# Mutating a minibinder against an HTH marR-type protein

The target was an HTH marR-type domain-containing protein from Negativicutes.

Target sequence: MDEEALHILLLLGFHRSNREIGRRIKREGLMPGQPKILEYLWFHDGASQKDISRECIIDKSTVTSLLKRMEKLDLIRKETRPDDQRGINIYLTDKGWEKAKEIRKVIYATDDAMWQGIPEEEKQQFMRTFHKIIANQKKWGD

Starting binder sequence: MEKLTEEDILLMQISNDFFYKTFELGVDPDDYDKVLKKIIEKFGIKYTVKEFKEKLKELNKRL

Structure prediction before any mutation:
Amino acid sequence: MDEEALHILLLLGFHRSNREIGRRIKREGLMPGQPKILEYLWFHDGASQKDISRECIIDKSTVTSLLKRMEKLDLIRKETRPDDQRGINIYLTDKGWEKAKEIRKVIYATDDAMWQGIPEEEKQQFMRTFHKIIANQKKWGD
Amino acid sequence: MEKLTEEDILLMQISNDFFYKTFELGVDPDDYDKVLKKIIEKFGIKYTVKEFKEKLKELNKRL
């Protein structure tokens, strides 16, 4: 295989990034999927389970399972809405806010590690070019 | 660095799909091996979960 081809570089980059993110998240004691919910609640504390399922693109049964486990870890609390007994709002606990902060730091630190030793102007040029590539891909549609 | 084989490509593709399904979509950790087995079957490699994990470890040493 041609290691210099764009599709190979994308594959390698994604593979190595996923492995490192997975390693770092595992050290934080989180299950996959939970970082996505934690990040959503960081910006939308008090969201409903329906909001989480819709906006995080996680099916309802999986969200229910993940939230149950997060509640056992004291990362969230559930609150029944006073005006709708079927409505459940999800809030970060103090531990949940701290964990979300830690996870965000892990993700951005992984990004920073990828740029280590690369001059800022090379980074910026790569990012401009890669955004153009993404824009071309968006034209493909379905 | 050694050239990537067709098997190396498949191992990375399976690993990425597993990461997406487990990390991004979320699944119960008790189901990880079941999910991984289905992905291996989808890509047509006749490996057990154990064999896949060993092959992936060897690949990662080369990467």

Every structure and binding outcome here came from a computed prediction of the interface, not from a measurement.

## E24D

With E24D, the binder was predicted to bind about as well as before. E24, in its first helix, had formed a salt bridge with target K36, which the shorter aspartate hardly reached. That charge pair therefore seemed to contribute little. The starting design remained the template for further mutations.

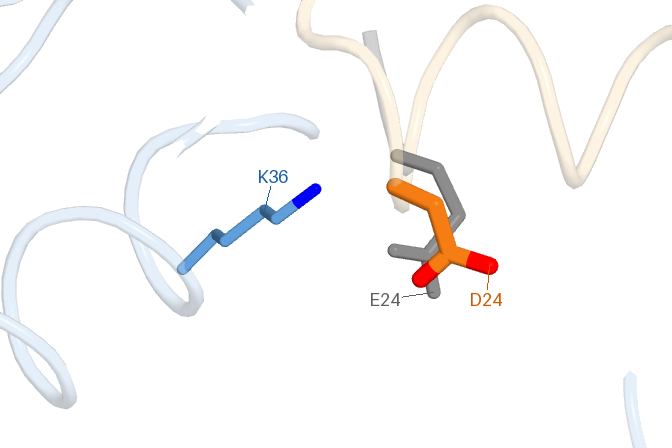
E24D beside target K36, with the old side chain in gray, the new one in orange and target residues in blue. Each close-up shows one of several predicted models, with close polar atoms joined by dashes; the text goes by what most predictions agree on, which may be fewer bonds.

## K3E/Q13I

Swapping in K3E/Q13I gave an equally good predicted binder. Binder K3, in the N-terminal loop, had only grazed target E3, and the glutamate found no stable partner. Isoleucine at position 13 stayed as marginal to target L11 as glutamine had been. Binder L4 lost its contacts with target E3 at no evident net cost, and the template was unchanged.

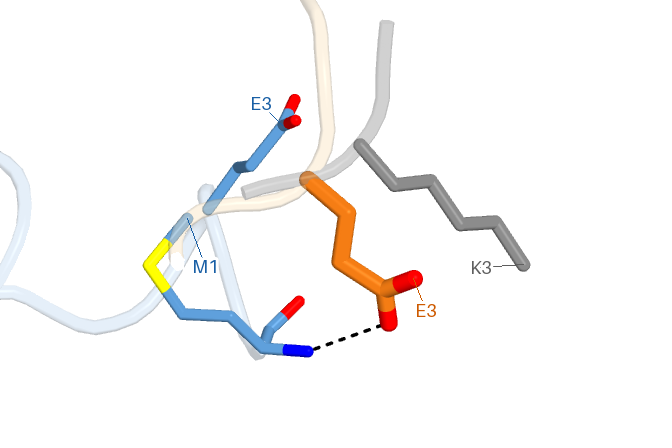
K3E with target M1 and E3.

## F19L

Compared with the template, F19L was predicted to reduce affinity. F19, in the first helix, had rested against target N18 and I21, whereas the leucine variant could not be placed on the target with confidence. The broad aromatic ring probably filled this patch better, although the uncertain structure allowed no closer explanation. F19 was retained.

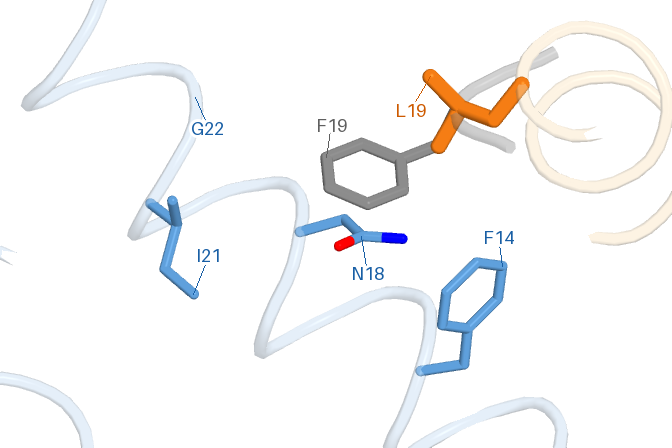
F19L with target F14, N18, I21 and G22.

## Q13E/E24W

The Q13E/E24W variant was expected to be better able to bind the target, and it became the template. W24 gave up the salt bridge with target K36 but lay against target P35 and I107, while its backbone hydrogen-bonded to that of K36. E13 settled onto target L11, and binder F19 gained contact with target G22. Covering nonpolar surface with a large indole ring was a plausible source of the gain, but the two mutations were not separated.

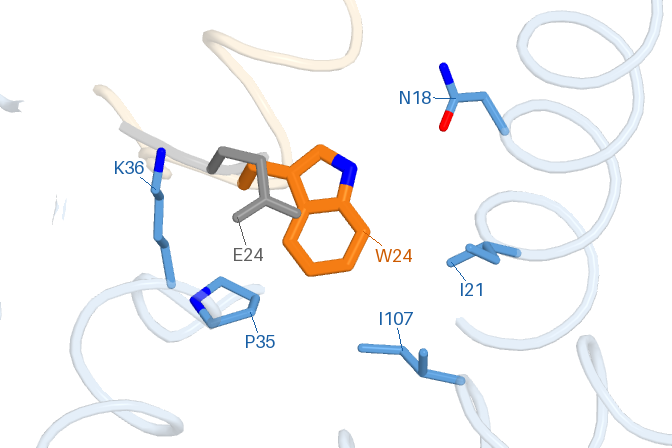
E24W with target N18, I21, P35, K36 and I107, the old binder overlaid on the new pose.

## Y20L/N60D

With Y20L/N60D applied, predicted binding was reduced. Binder Y20 had leaned on target K36, and the leucine met target F14 instead. In the third helix, D60 kept a hydrogen bond to target H15 and replaced the asparagine's contacts with target R19 by a salt bridge.

Several recent gains disappeared: binder E13 left target L11, binder F19 left target G22, and W24 lost its backbone hydrogen bond. The new charge pair apparently did not compensate, though neither mutation could be blamed alone. Both were dropped.

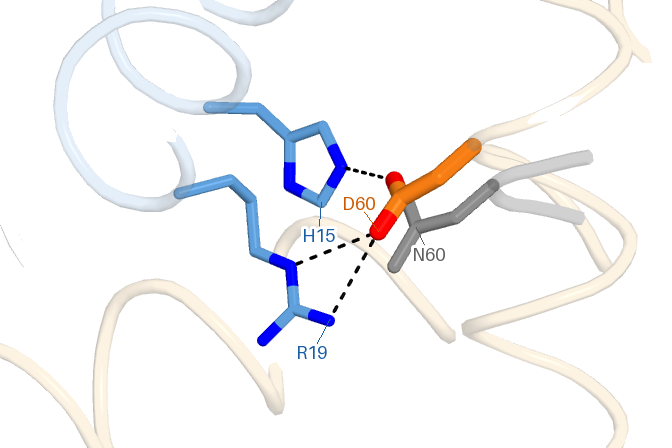
N60D with target H15 and R19.

## G26Q

As for G26Q, the binder ended up binding worse in the model. G26, in the loop after the first helix, had made a backbone hydrogen bond to target Q34. Glutamine engaged target T62 and L66 instead, while binder F19 and F23 both lost target I21. Making room for a side chain may have shifted the helix, trading central aromatic packing for contacts at the edge. Glycine stayed.

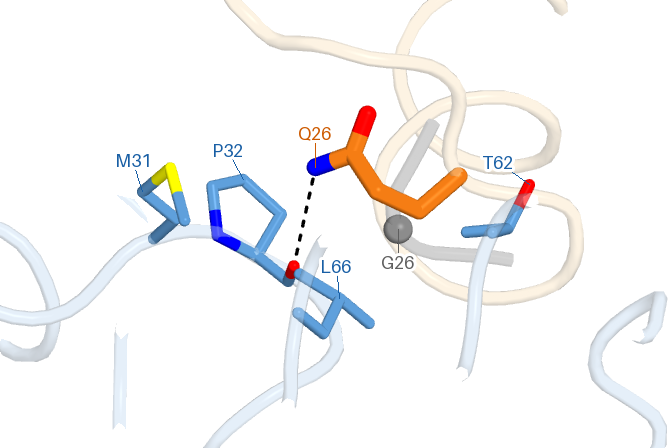
G26Q with target M31, P32, T62 and L66, the old binder overlaid on the new pose.

## M12L

Swapping in M12L produced a stronger predicted binder, which became the template. Methionine in the first helix had touched target L11, L12 and H15, and leucine kept only L11 and H15. Binder N16 exchanged its hydrogen bond to target N18 for bonds to the backbone of target L11 and H15, and binder W24 took up N18. Binder N60 lost its hydrogen bonds to target R19. The shorter, branched side chain perhaps let the helix seat more snugly.

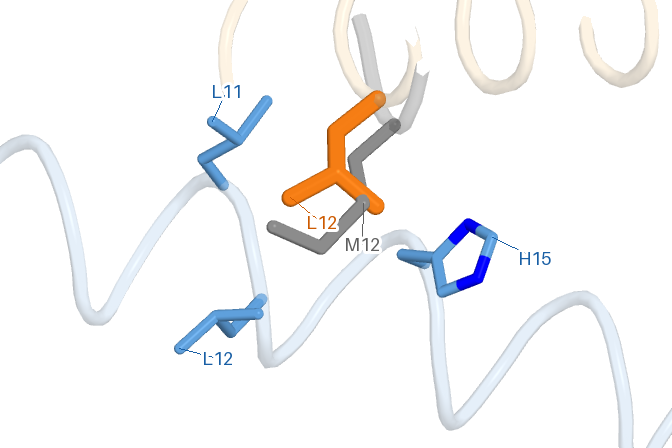
M12L with target L11, L12 and H15.

## E13L

Relative to the template, E13L was predicted to reduce affinity sharply. Leucine sat against target L11 just as glutamate had, so the local contact did not explain the drop. Further along the helix, W24 lost target N18 and I21, and Y20 lost target K36, suggesting a change in how the helix lay. E13 was kept.

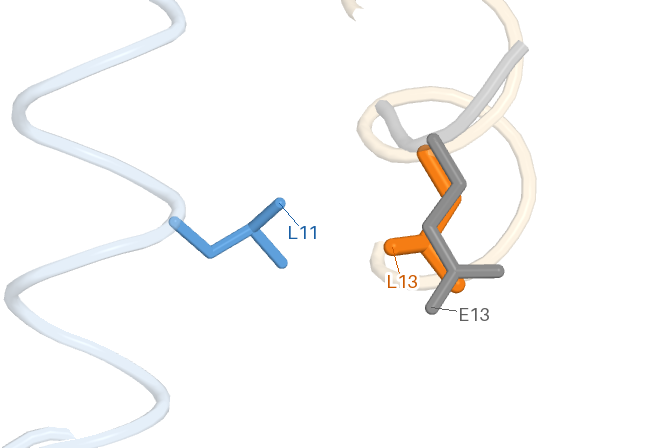
E13L with target L11.

## M1R/L25W

The M1R/L25W variant was computed to bind the target better and was adopted as the template. Binder M1 had touched target E3 and L12, while arginine made no lasting contact. At the end of the first helix, W25 preserved leucine's packing on target I58 and L66 and also reached T62. Binder Y20 parted from target K36. Wider coverage by the indole could account for the improvement, but L25W was not tested alone.

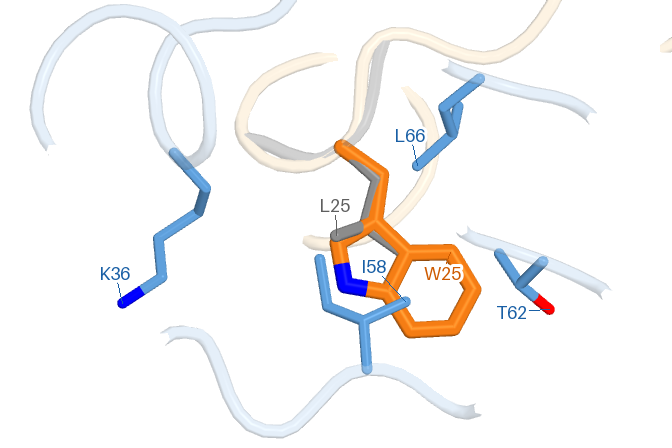
L25W with target K36, I58, T62 and L66.

## Y20Q

With Y20Q applied, binding was expected to weaken. In this template, binder Y20 lay against target F14, whereas glutamine merely brushed target K36. Binder W25 also lost target L66. A flexible amide was probably a poor substitute for one aromatic ring against another, and the mutation was discarded.

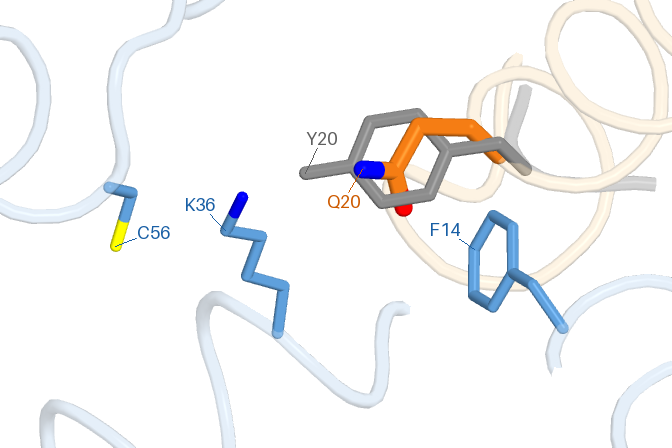
Y20Q with target F14, K36 and C56.

## D33E/F43H

As for D33E/F43H, modelled binding stayed about the same. Both positions lay in the binder's second helix and had no persistent contact with the target before or after, which probably explained the tolerance. Binder L4 lost its backbone hydrogen bond to target E3. The template stood.

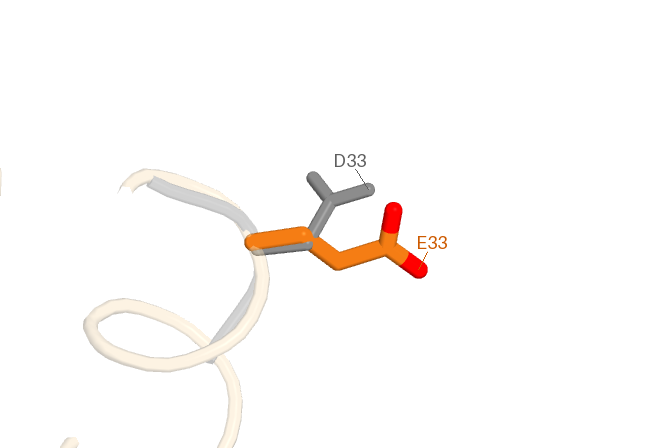
D33E, with no target residue near enough to be drawn.

## Y20Q/F43H

Swapping in Y20Q/F43H left a much weaker predicted binder. Q20 again abandoned target F14, and H43 remained away from the target. Binder W25 lost both target T62 and L66, and binder F19 lost target G22. The fall exceeded that of Y20Q alone, so F43H may have mattered indirectly in this background. Neither was carried forward.

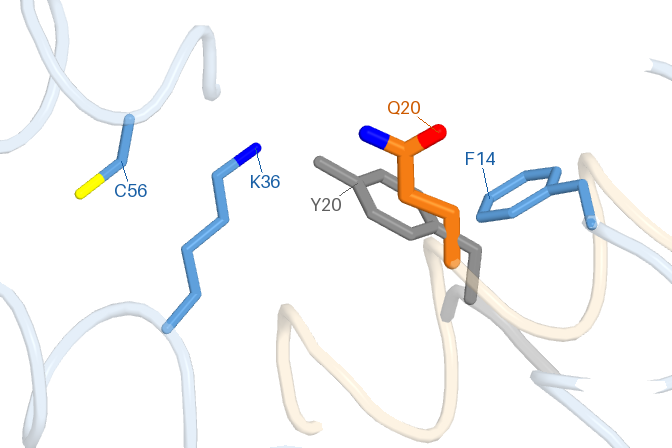
Y20Q with target F14, K36 and C56.

## L4W

Against the template, L4W was predicted to lower affinity greatly. Binder L4 had fastened the N-terminal loop through backbone hydrogen bonds to target M1 and E3 and packing on target E3 and L12. Tryptophan kept only L12, probably being too bulky to let the backbones meet. Far away, binder W25 lost target L66 and binder D28 lost its salt bridge with target R69. Leucine stayed.

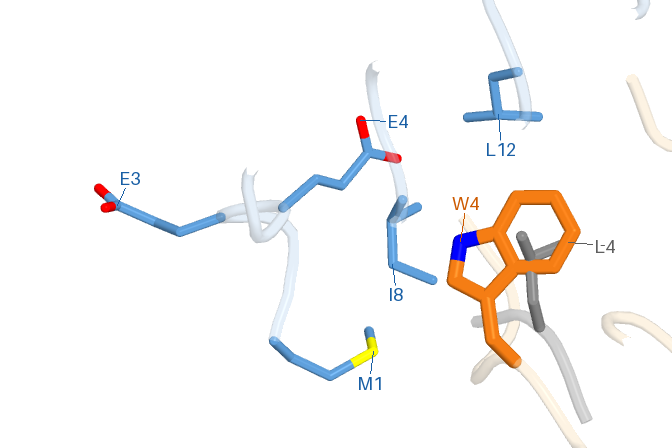
L4W with target M1, E3, E4, I8 and L12.

## D17E/Y20Q

The D17E/Y20Q variant was expected to be far less able to bind, and it was set aside. Binder position 17 had no regular target partner as either acid. Q20 had none either, forfeiting the tyrosine's contact with target F14, and binder D28 stopped packing against target R69. These contacts did not clearly explain the extra loss beyond Y20Q alone.

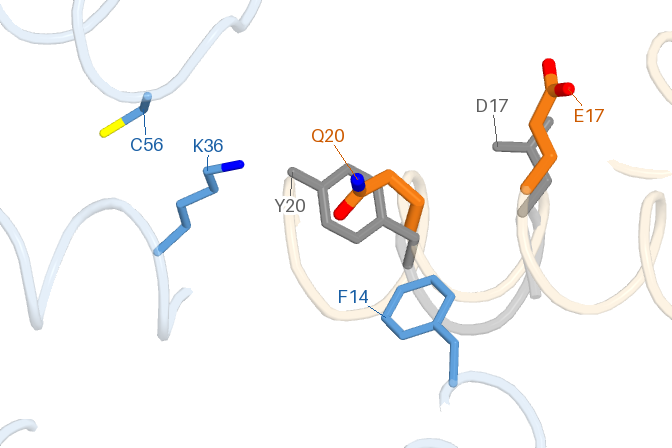
Y20Q and D17E with target F14, K36 and C56.

## E13Q/Y20P

With E13Q/Y20P applied, predicted binding fell steeply. Q13 hardly met target L11, while P20 still touched target F14. Binder W24 lost target N18 and I21, and binder W25 lost target T62. Proline lacks the amide hydrogen needed within a helix and may have distorted this one, although its effect was not isolated. The template was retained.

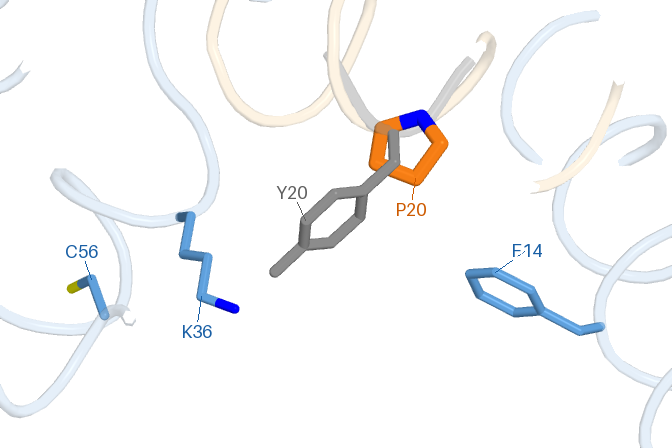
Y20P with target F14, K36 and C56.

## E2L/I9A

As for E2L/I9A, the binder ended up much worse in predicted binding. Binder E2 had only skimmed target E3, whereas leucine made a backbone hydrogen bond to it and touched target L12. In the first helix, alanine scarcely reached target M1 and L11, which I9 had covered. That lost hydrophobic packing may have outweighed the loop's gains, though the mutations were only tried together. Both were dropped.

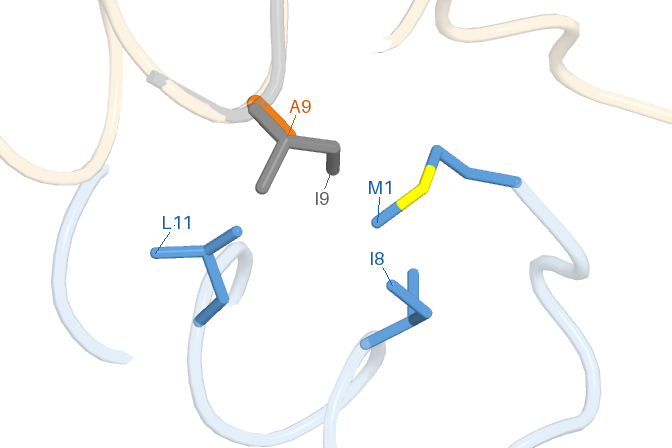
I9A with target M1, I8 and L11.

## The final design

The best design carried M1R/M12L/Q13E/E24W/L25W. It was predicted to bind far better than the starting design, with a confidently modelled interface.

Final binder sequence: REKLTEEDILLLEISNDFFYKTFWWGVDPDDYDKVLKKIIEKFGIKYTVKEFKEKLKELNKRL

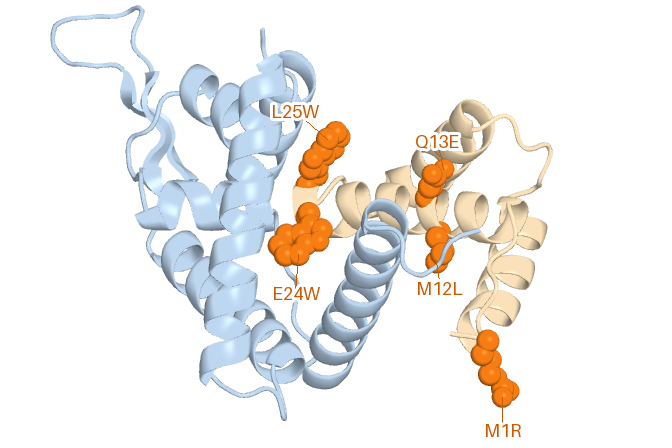
The final complex, with the target in pale blue, the binder in pale orange and side chains that differ from the start as orange spheres.

## What the target favored

The predictions favored a first helix with aliphatic side chains at one end and aromatic ones at the other. Binder I9 and L12 covered target L11, alongside E13, and N16 hydrogen-bonded to the target backbone. Binder F19 and F23 met target I21, Y20 met target F14, W24 covered target P35 and I107, and W25 spanned target I58, T62 and L66. The tryptophans and E13 all arrived in double mutants, so their individual shares remained uncertain.

Around that helix, the predictions favored leucine at binder position 4 and glycine at 26, both making backbone hydrogen bonds. Binder D28 paired with target R69, N60 with target H15, and L63 with target L12 and R16.

The changes to avoid were tryptophan at 4, leucine at 13 or 19, and glutamine at 26. Every variant that replaced Y20 also lowered predicted binding. Overall, broad nonpolar packing that left the helix well seated appeared more valuable than the salt bridges tried at positions 24 and 60.